Mutating an antibody against a polymerase nucleotidyl transferase domain-containing protein

The target sequence, which may be one domain of this protein: MSLKLQVNLQTAKLAEFSRRYGVRELSLFGSVLRGDFRPDSDIDVLVDFEPNAQHSLYDLVRMEEELGALFGRKVDLVEKSGLRNPFRRHEILRTRQVIFAA

The starting antibody Fv: VH: QVQLVQSGAEVKKPGASVKVSCKASGYTFTFYMINWMRQAPGQGLEWMGWIFPFLGLTTYADKFQGRVTFTLDTSISTAYMELSRLRSDDTAVYYCARGGDEKGGPYLKYWGQGTLVTVSS VL: DVVMTQSPLSLPVTLGQPASISCRSSQSLLYGDGNNYLHWYLQKPGQSPQLLIYLASKRASGVPDRFSGSGSGTDFTLKISRVEAEDVGVYYCMQTLEPKRTFGQGTKLEIK

Backbone model:
Amino acid sequence: MSLKLQVNLQTAKLAEFSRRYGVRELSLFGSVLRGDFRPDSDIDVLVDFEPNAQHSLYDLVRMEEELGALFGRKVDLVEKSGLRNPFRRHEILRTRQVIFAA
Amino acid sequence: QVQLVQSGAEVKKPGASVKVSCKASGYTFTFYMINWMRQAPGQGLEWMGWIFPFLGLTTYADKFQGRVTFTLDTSISTAYMELSRLRSDDTAVYYCARGGDEKGGPYLKYWGQGTLVTVSS
Amino acid sequence: DVVMTQSPLSLPVTLGQPASISCRSSQSLLYGDGNNYLHWYLQKPGQSPQLLIYLASKRASGVPDRFSGSGSGTDFTLKISRVEAEDVGVYYCMQTLEPKRTFGQGTKLEIK
């Protein structure tokens, strides 16, 4: 599969994923962006849901598994609304890269 | 053994585009970001952006947004920087650099040799 | 964007004497992992930049121990305990905490 076709397919899968789970924004953060990412590092993903989206803890587990399959690497999913420590929230929002926005 | 080898010097007219290549060897190309910098004569280093082969992600400095495009050809382990609508103040040495080393690391350890782009009428 | 401000911009130094270069960031570079995402580079005349110090204080492989880095948050310092002729060049600080990386303006070190 050519690189261009692979990237287009991944982008389409992220969009389809986001529609199914009511996701407004997906972002990468952490080591993958700071440049201390190793080939065996987990991928940190921040999810921001649509205001009216309904989801269970089971949905979060499935989202991690689906994103893990898509990225070929273990994903650690963090929900934006669950970031209660204002310093950690600020750090993540300041250092993230958006990969999908509705 | 990590090596980044850039394409040769170029002379361009205002309004043209330039595409600089950066061929990587000695490591797994798709695991690391490639950053692009430039340095105008007598001036400091300026970060232009990065491309990460993972997901094809790019980030551009605001100054270059809309004029610069980073692309890859993973089959030959090569990154490209294309800068369009060139102006005389785009005259600079352009560098590619790889982030990290095999143990990780949030820094630019390996640099290409630089490519002089001269924009003159 | 995080603005990186170096001082001085020009640093004439007598051979064998110490030198000190300051870098200030407009926002903290200290991350929750305890690291400061601030790095120092030297560009010798006619060469590509080379890494000296990473994560504020760690020396890169092959860098002499006369080079040291310190600081945290927004204030960082690169020190050369005894300047040698091969230390001539332009020194840059760079932050990698944010996805948009930024360099300081550079400090030109010269032997007077």

The site centres on target residues Val32 to Pro39, where the hydrophobic Val32, Leu33 and Phe37 lie beside the charged Arg34 and Asp36. The heavy chain covers the hydrophobic side and reaches target Gln10, Ile43 and Phe71. The light chain meets the charged pair and a target helix bearing Glu91, Arg94 and Thr95. Numbering is sequential along each chain.

Every structure and every effect on binding described here is computed, not measured. Each trial mutates the incumbent, the best design so far.

What does heavy-chain Gly100→Leu + light-chain Tyr31→His + Gly32→Tyr do to the starting design? Predicted binding is far weaker. In CDR-L1, Tyr31 originally hydrogen-bonds to target Arg34 and lies against it and Glu91, while the Gly32 backbone bonds to that glutamate. Gly100 in CDR-H3 has no lasting contact. The variant cannot be placed reliably on the target, so the cause remains open.

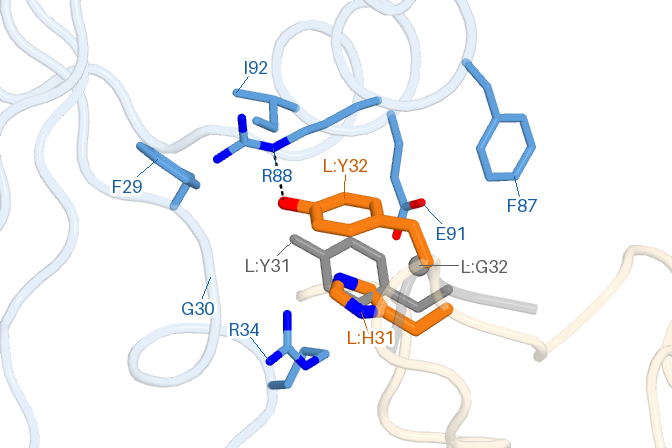
Light-chain Tyr31→His + Gly32→Tyr near target Arg34, Arg88 and Glu91, with old side chains gray, new ones orange and target residues blue. These views use one predicted model apiece and draw its polar contacts as dashes; only those that persist from model to model count as bonds in the text.

How does heavy-chain Leu57→Val + light-chain Pro99→Thr fare? It ranks far worse, and its binding geometry is uncertain. Leu57 in CDR-H2 only grazes target Leu28 and Ile99, whereas Pro99 in CDR-L3 rests on target Thr95. Proline restricts the backbone, so its replacement may loosen the loop, though the two mutations cannot be judged separately.

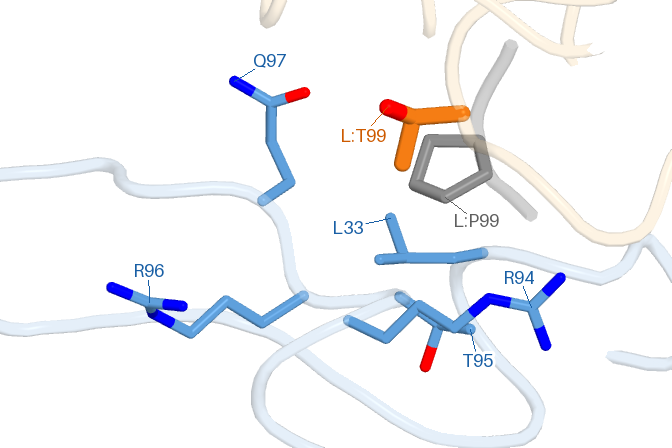
Light-chain Pro99→Thr beside target Leu33, Arg94 and Thr95.

What follows from heavy-chain Leu55→Tyr + light-chain Asp33→Glu + Glu98→Val? A large predicted loss, with no dependable model of the complex. In the incumbent, Leu55 of CDR-H2 fits against target Gln10 and Phe71, and Glu98 of CDR-L3 forms a salt bridge with target Arg94. Asp33 of CDR-L1 sits near target Asp36, a pairing of like charges that glutamate would not remove. Tyrosine may fit the leucine's space poorly, but that is conjecture.

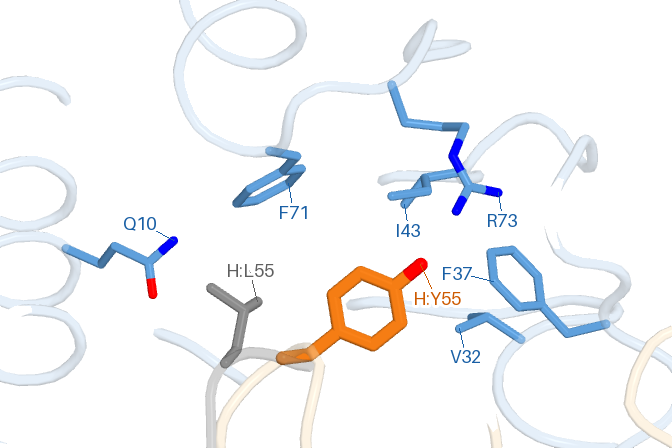
Heavy-chain Leu55→Tyr, laid onto the incumbent's pose, near target Gln10 and Phe71.

Where does heavy-chain Leu55→Trp + Gly105→Gln rank? Far below the incumbent. Tryptophan brings a broad ring to the place where leucine meets target Gln10 and Phe71, and glutamine adds a side chain where CDR-H3 skims target Gly35 and Asp36. Crowding is plausible at either spot, but there is no trustworthy pose to show it.

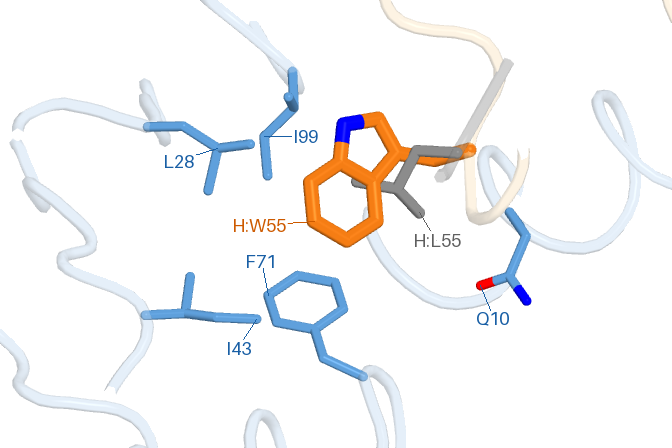
Heavy-chain Leu55→Trp among target Gln10, Ile43 and Phe71.

What is the effect of heavy-chain Phe31→Asp + Met33→Glu? The pair is predicted to be severely damaging. These CDR-H1 positions start out against target Pro39 and Leu33, respectively. The new contacts cannot be established, but burying a carboxylate beside a leucine is generally costly and may contribute.

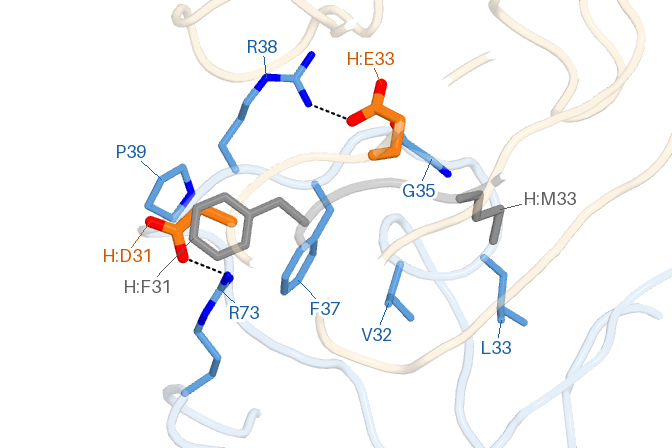
Heavy-chain Phe31→Asp + Met33→Glu near target Leu33, Pro39 and Arg73.

How does light-chain Ser28→Tyr + Leu29→Val + Leu97→Ile compare? It underperforms in silico. In CDR-L1, position 28 keeps its backbone hydrogen bond to target Arg94, and position 29 still just brushes that arginine. In CDR-L3, however, Ile97 only grazes target Thr95, where leucine sits snugly, and Glu98 stops packing against target Arg94. Looser contact along this helix may outweigh a new backbone hydrogen bond between heavy-chain Gly105 and target Gly35.

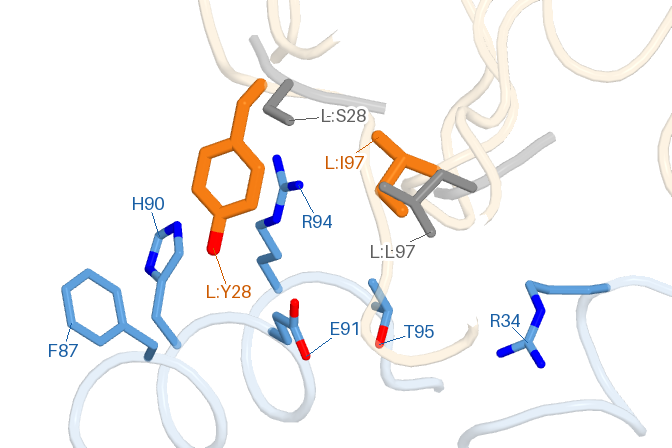
Light-chain Leu97→Ile + Ser28→Tyr beside target Glu91, Arg94 and Thr95.

What happens with heavy-chain Phe52→Gln + light-chain Tyr37→Gly? Predicted binding weakens greatly, and no reliable pose emerges. Phe52 in CDR-H2 covers target Val32 and Phe37, a nonpolar surface that probably suits an amide poorly. Glycine, meanwhile, removes the CDR-L1 side chain that hydrogen-bonds to target Arg34 and Asp36. Either change could be responsible.

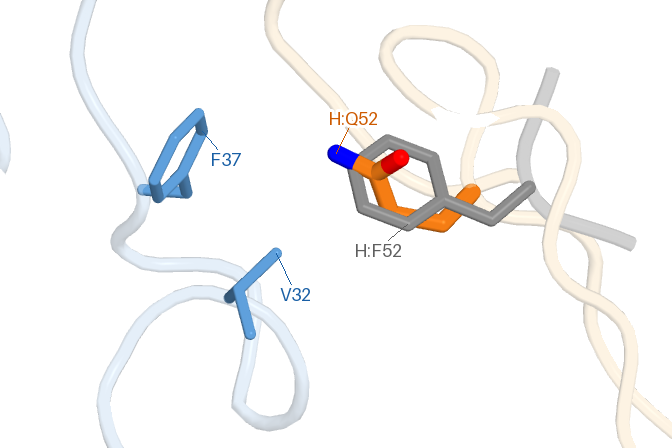
Heavy-chain Phe52→Gln next to target Val32 and Phe37.

What comes of light-chain Tyr31→Leu + Arg101→Leu? The design ranks far worse. Leucine's side chain can reproduce neither the tyrosine's hydrogen bond to target Arg34 nor the bond from CDR-L3 Arg101 to the backbone of target Leu33. Leaving those polar groups without partners is a likely cost, although the variant's placement is too uncertain to confirm it.

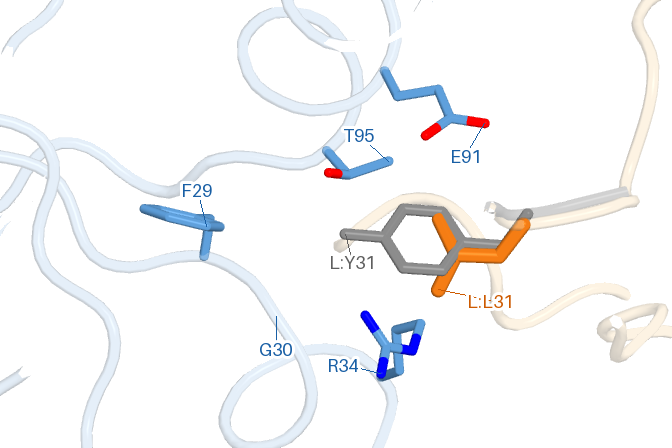
Light-chain Tyr31→Leu, laid onto the incumbent's pose, near target Arg34 and Glu91.

How does heavy-chain Leu57→Ala + light-chain Glu98→Ser perform? It underperforms by a wide margin in silico and finds no convincing position on the target. Alanine shortens a side chain that scarcely reaches target Leu28 and Ile99, while serine gives up the charge that pairs with target Arg94. These contacts alone do not settle why the loss is so large.

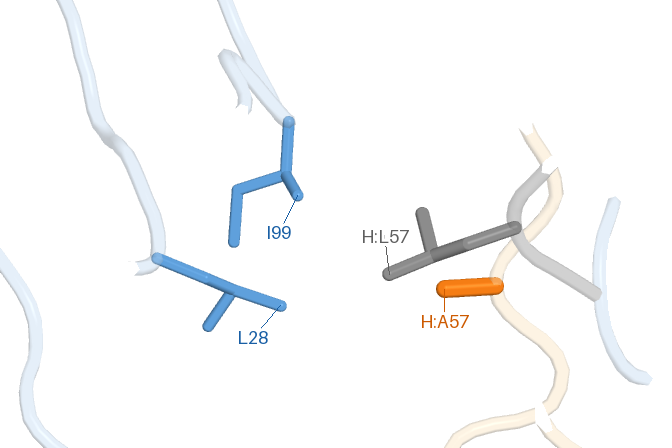
Heavy-chain Leu57→Ala near target Leu28 and Ile99.

What does heavy-chain Leu55→His + light-chain Glu98→Gln bring? Another large predicted loss, again without a dependable structure. Histidine puts a polar ring where leucine meets target Gln10 and Phe71, and glutamine neutralizes the partner of target Arg94. Tyrosine, tryptophan and histidine at heavy-chain 55 all accompany losses, suggesting a preference for leucine's shape, though none is tested alone.

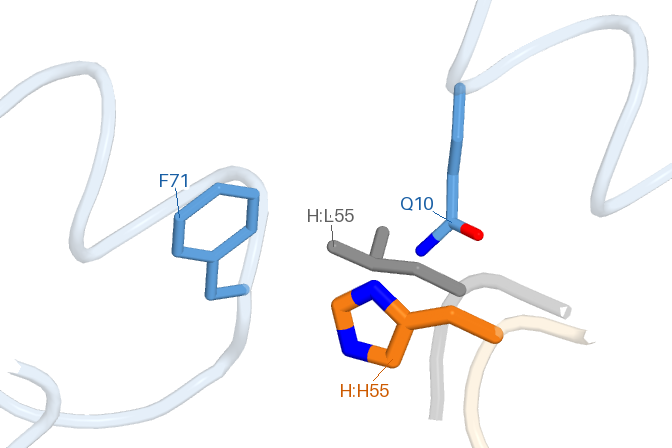
Heavy-chain Leu55→His, laid onto the incumbent's pose, beside target Gln10 and Phe71.

What is predicted for heavy-chain Thr59→Tyr + light-chain Leu97→Gln? The combination ranks far worse. Thr59 in CDR-H2 hydrogen-bonds to target Gln97, and tyrosine would hold its hydroxyl much farther out. The light-chain mutation makes a residue resting on target Thr95 polar. Both could disturb the fit, but the new contacts are unresolved.

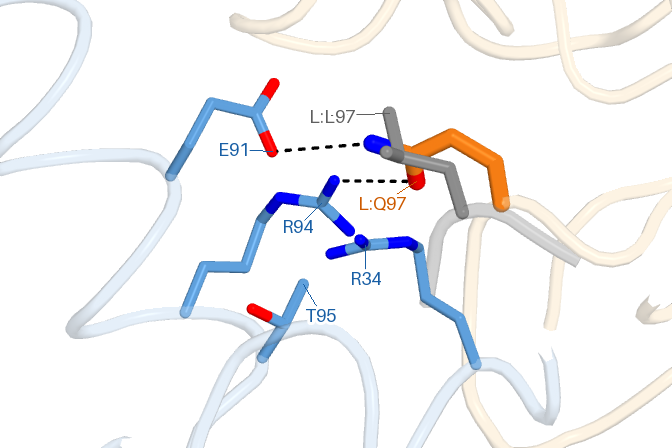
Light-chain Leu97→Gln near target Arg34, Arg94 and Thr95.

How does the design respond to heavy-chain Met33→Phe + Pro106→Arg + light-chain Tyr37→Phe? Its predicted binding is much weaker. A rigid ring replaces the flexible methionine on target Leu33, and CDR-H3 loses the proline lying against target Asp36. The light chain also loses the hydroxyl suited to bonding with target Arg34 and Asp36. With no credible pose, the blame cannot be divided.

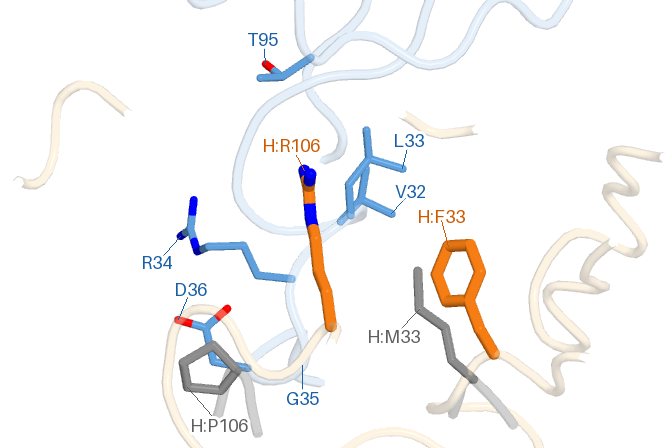
Heavy-chain Met33→Phe + Pro106→Arg around target Leu33, Gly35 and Asp36.

Where does light-chain Tyr31→Glu + Gly32→Tyr land? It is predicted to be tolerated, ranking about level with the starting design, which remains the incumbent. Glu31 trades tyrosine's hydrogen bond and packing for a salt bridge to target Arg34, but lies near the like charge of target Glu91. The new Tyr32 leans on target Arg88 in place of glycine's backbone bond to target Glu91. Light-chain Ser28 also loses its bond to target Arg94, and light-chain Leu97 its packing on target Thr95. Gains and losses appear to cancel, and the ring at light-chain 31 seems replaceable.

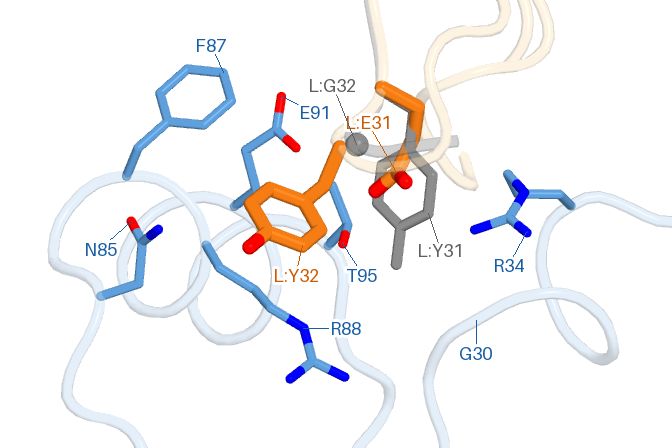
Light-chain Tyr31→Glu + Gly32→Tyr near target Arg34, Arg88 and Glu91.

What results from heavy-chain Gly56→Val + light-chain Glu98→Leu? Predicted binding is stronger, and this design becomes the incumbent. Gly56 in CDR-H2 has no lasting contact, but valine settles against target Leu3, Gln6 and Val7 on the N-terminal helix. Next door, heavy-chain Leu55 gains a backbone hydrogen bond to target Gln10. Light-chain Leu98 merely brushes target Arg94, so the salt bridge there is dispensable in this setting. The added hydrophobic contact is the likeliest source of the gain, although the trial does not isolate it.

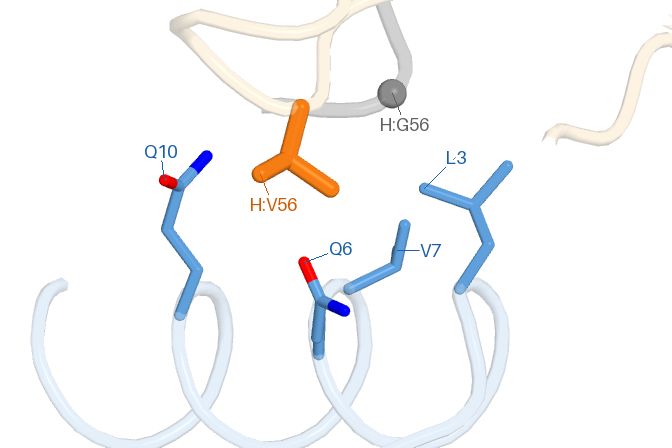
Heavy-chain Gly56→Val beside target Leu3, Gln6, Val7 and Gln10.

How does heavy-chain Met33→Leu + Trp50→Leu + light-chain Tyr37→Asp compare with this incumbent? It ranks worse. Both heavy-chain positions give up their packing on target Leu33: position 33 now just grazes target Val32, and position 50 has no steady partner. Light-chain Asp37 forms a salt bridge with target Arg34 but lacks tyrosine's bond to target Asp36. The antibody shifts, moving heavy-chain Phe52 from target Phe37 to Leu28 and bringing heavy-chain Leu57 onto target Gln10 and Leu14. Heavy-chain Thr58 and Pro106 lose their contacts with target Gln97 and Asp36, respectively. The new contacts apparently do not repay a loosened centre.

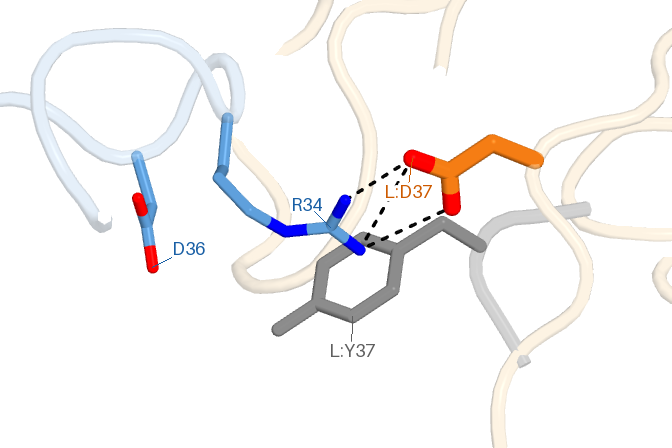
Light-chain Tyr37→Asp next to target Arg34 and Asp36.

What is the effect of heavy-chain Phe52→Ile + light-chain Tyr31→Asp + Asn35→Lys? A predicted gain, and all three mutations pass into the incumbent. Light-chain Asp31 replaces tyrosine's contacts with a salt bridge to target Arg34, and light-chain Asp33 now pairs with that arginine too. Light-chain Lys35 lightly touches target Asp36, where asparagine has no steady contact. On the heavy chain, Ile52 keeps target Val32 but lets go of Phe37, Phe54 regains packing on target Ile43, and Met33 moves from target Leu33 to Gly35. Surrounding the arginine with acids plausibly outweighs their repulsion from nearby target Glu91 and Asp36, but no single mutation can claim the credit.

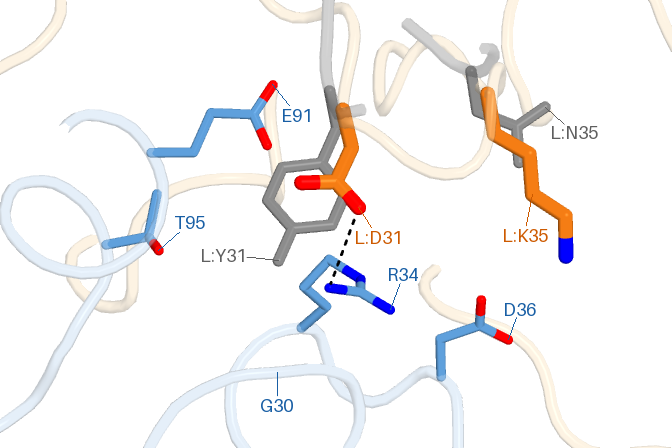
Light-chain Tyr31→Asp + Asn35→Lys near target Arg34, Asp36 and Glu91.

How does heavy-chain Trp50→Val + Phe54→Gln + Gly105→Pro fare? It is predicted to be highly damaging, and its pose is indeterminate. In the incumbent's CDR-H2, Trp50 covers target Leu33, and Phe54 nestles among target Phe37, Ile43 and Arg73. Removing both rings probably strips away much of the hydrophobic contact. Proline may also strain CDR-H3 where glycine passes target Gly35, Asp36 and Phe37.

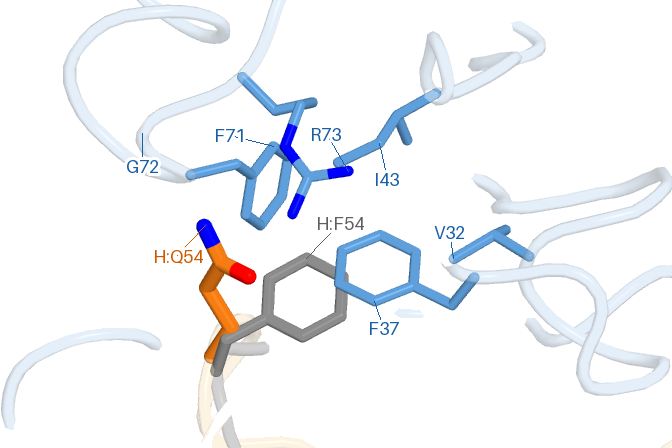
Heavy-chain Phe54→Gln among target Phe37, Ile43, Phe71 and Arg73.

What happens with heavy-chain Phe31→Asp + light-chain Tyr37→Phe + Arg101→Gly? Predicted binding is far weaker. Heavy-chain Asp31 looks comfortable, staying against target Pro39 and adding a salt bridge and a backbone hydrogen bond to target Arg73. Both light-chain positions, however, disengage. Gone are the tyrosine's bonds and packing with target Arg34 and Asp36, and the arginine's bonds to the backbone of target Leu33 and Arg34. Light-chain Asp33 also loses its salt bridge, and heavy-chain Pro106 its packing on target Asp36. The loss of this central network probably dominates the gain at the edge.

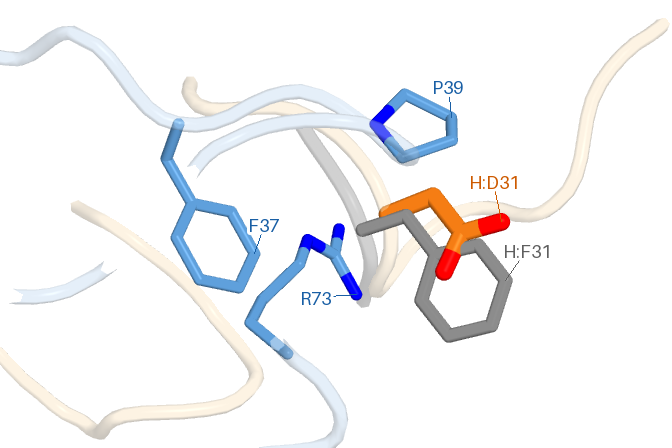
Heavy-chain Phe31→Asp, with the incumbent laid onto the new pose, near target Phe37, Pro39 and Arg73.

The best design overall carries heavy-chain Phe52→Ile + Gly56→Val + light-chain Tyr31→Asp + Asn35→Lys + Glu98→Leu. It ranks far better than the start, and its interface is modelled with confidence.

Its sequence: VH: QVQLVQSGAEVKKPGASVKVSCKASGYTFTFYMINWMRQAPGQGLEWMGWIIPFLVLTTYADKFQGRVTFTLDTSISTAYMELSRLRSDDTAVYYCARGGDEKGGPYLKYWGQGTLVTVSS VL: DVVMTQSPLSLPVTLGQPASISCRSSQSLLDGDGKNYLHWYLQKPGQSPQLLIYLASKRASGVPDRFSGSGSGTDFTLKISRVEAEDVGVYYCMQTLLPKRTFGQGTKLEIK

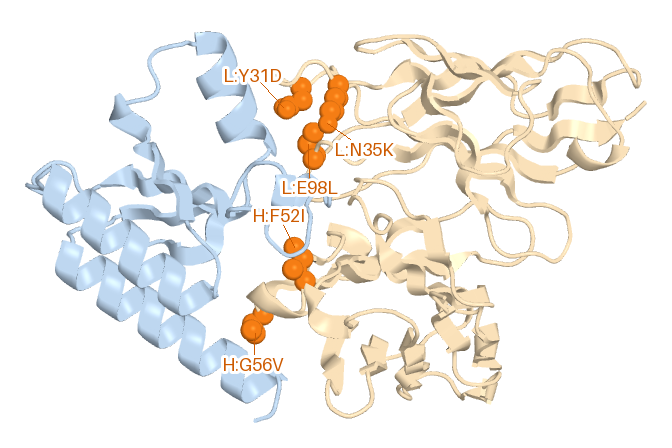
The whole final complex, with the target pale blue, the binder pale orange and side chains that differ from the start as orange spheres.

For this target, the predictions favor a hydrophobic heavy-chain CDR-H2: Trp50 on target Leu33, isoleucine or phenylalanine at 52 on target Val32, Phe54 against target Phe37 and Ile43, Leu55 on target Phe71, and a compact nonpolar residue such as valine at 56 reaching target Gln6 and Val7. Heavy-chain Thr58 and Thr59 add hydrogen bonds to target Gln97.

From the light chain, they favor polar partners around target Arg34: acids at 31 and 33, a tyrosine at 37 that also bonds to target Asp36, and an arginine at 101 that holds the target backbone. Nonpolar light-chain Leu97, Leu98 and Pro99 cover target Thr95, with no need for a salt bridge to target Arg94.

The predictions disfavor replacing light-chain Tyr37 or Arg101, shrinking heavy-chain Trp50, making heavy-chain 52 or 54 polar, and placing a ring at heavy-chain 55. Because every trial combines mutations, each preference for a single position remains an inference.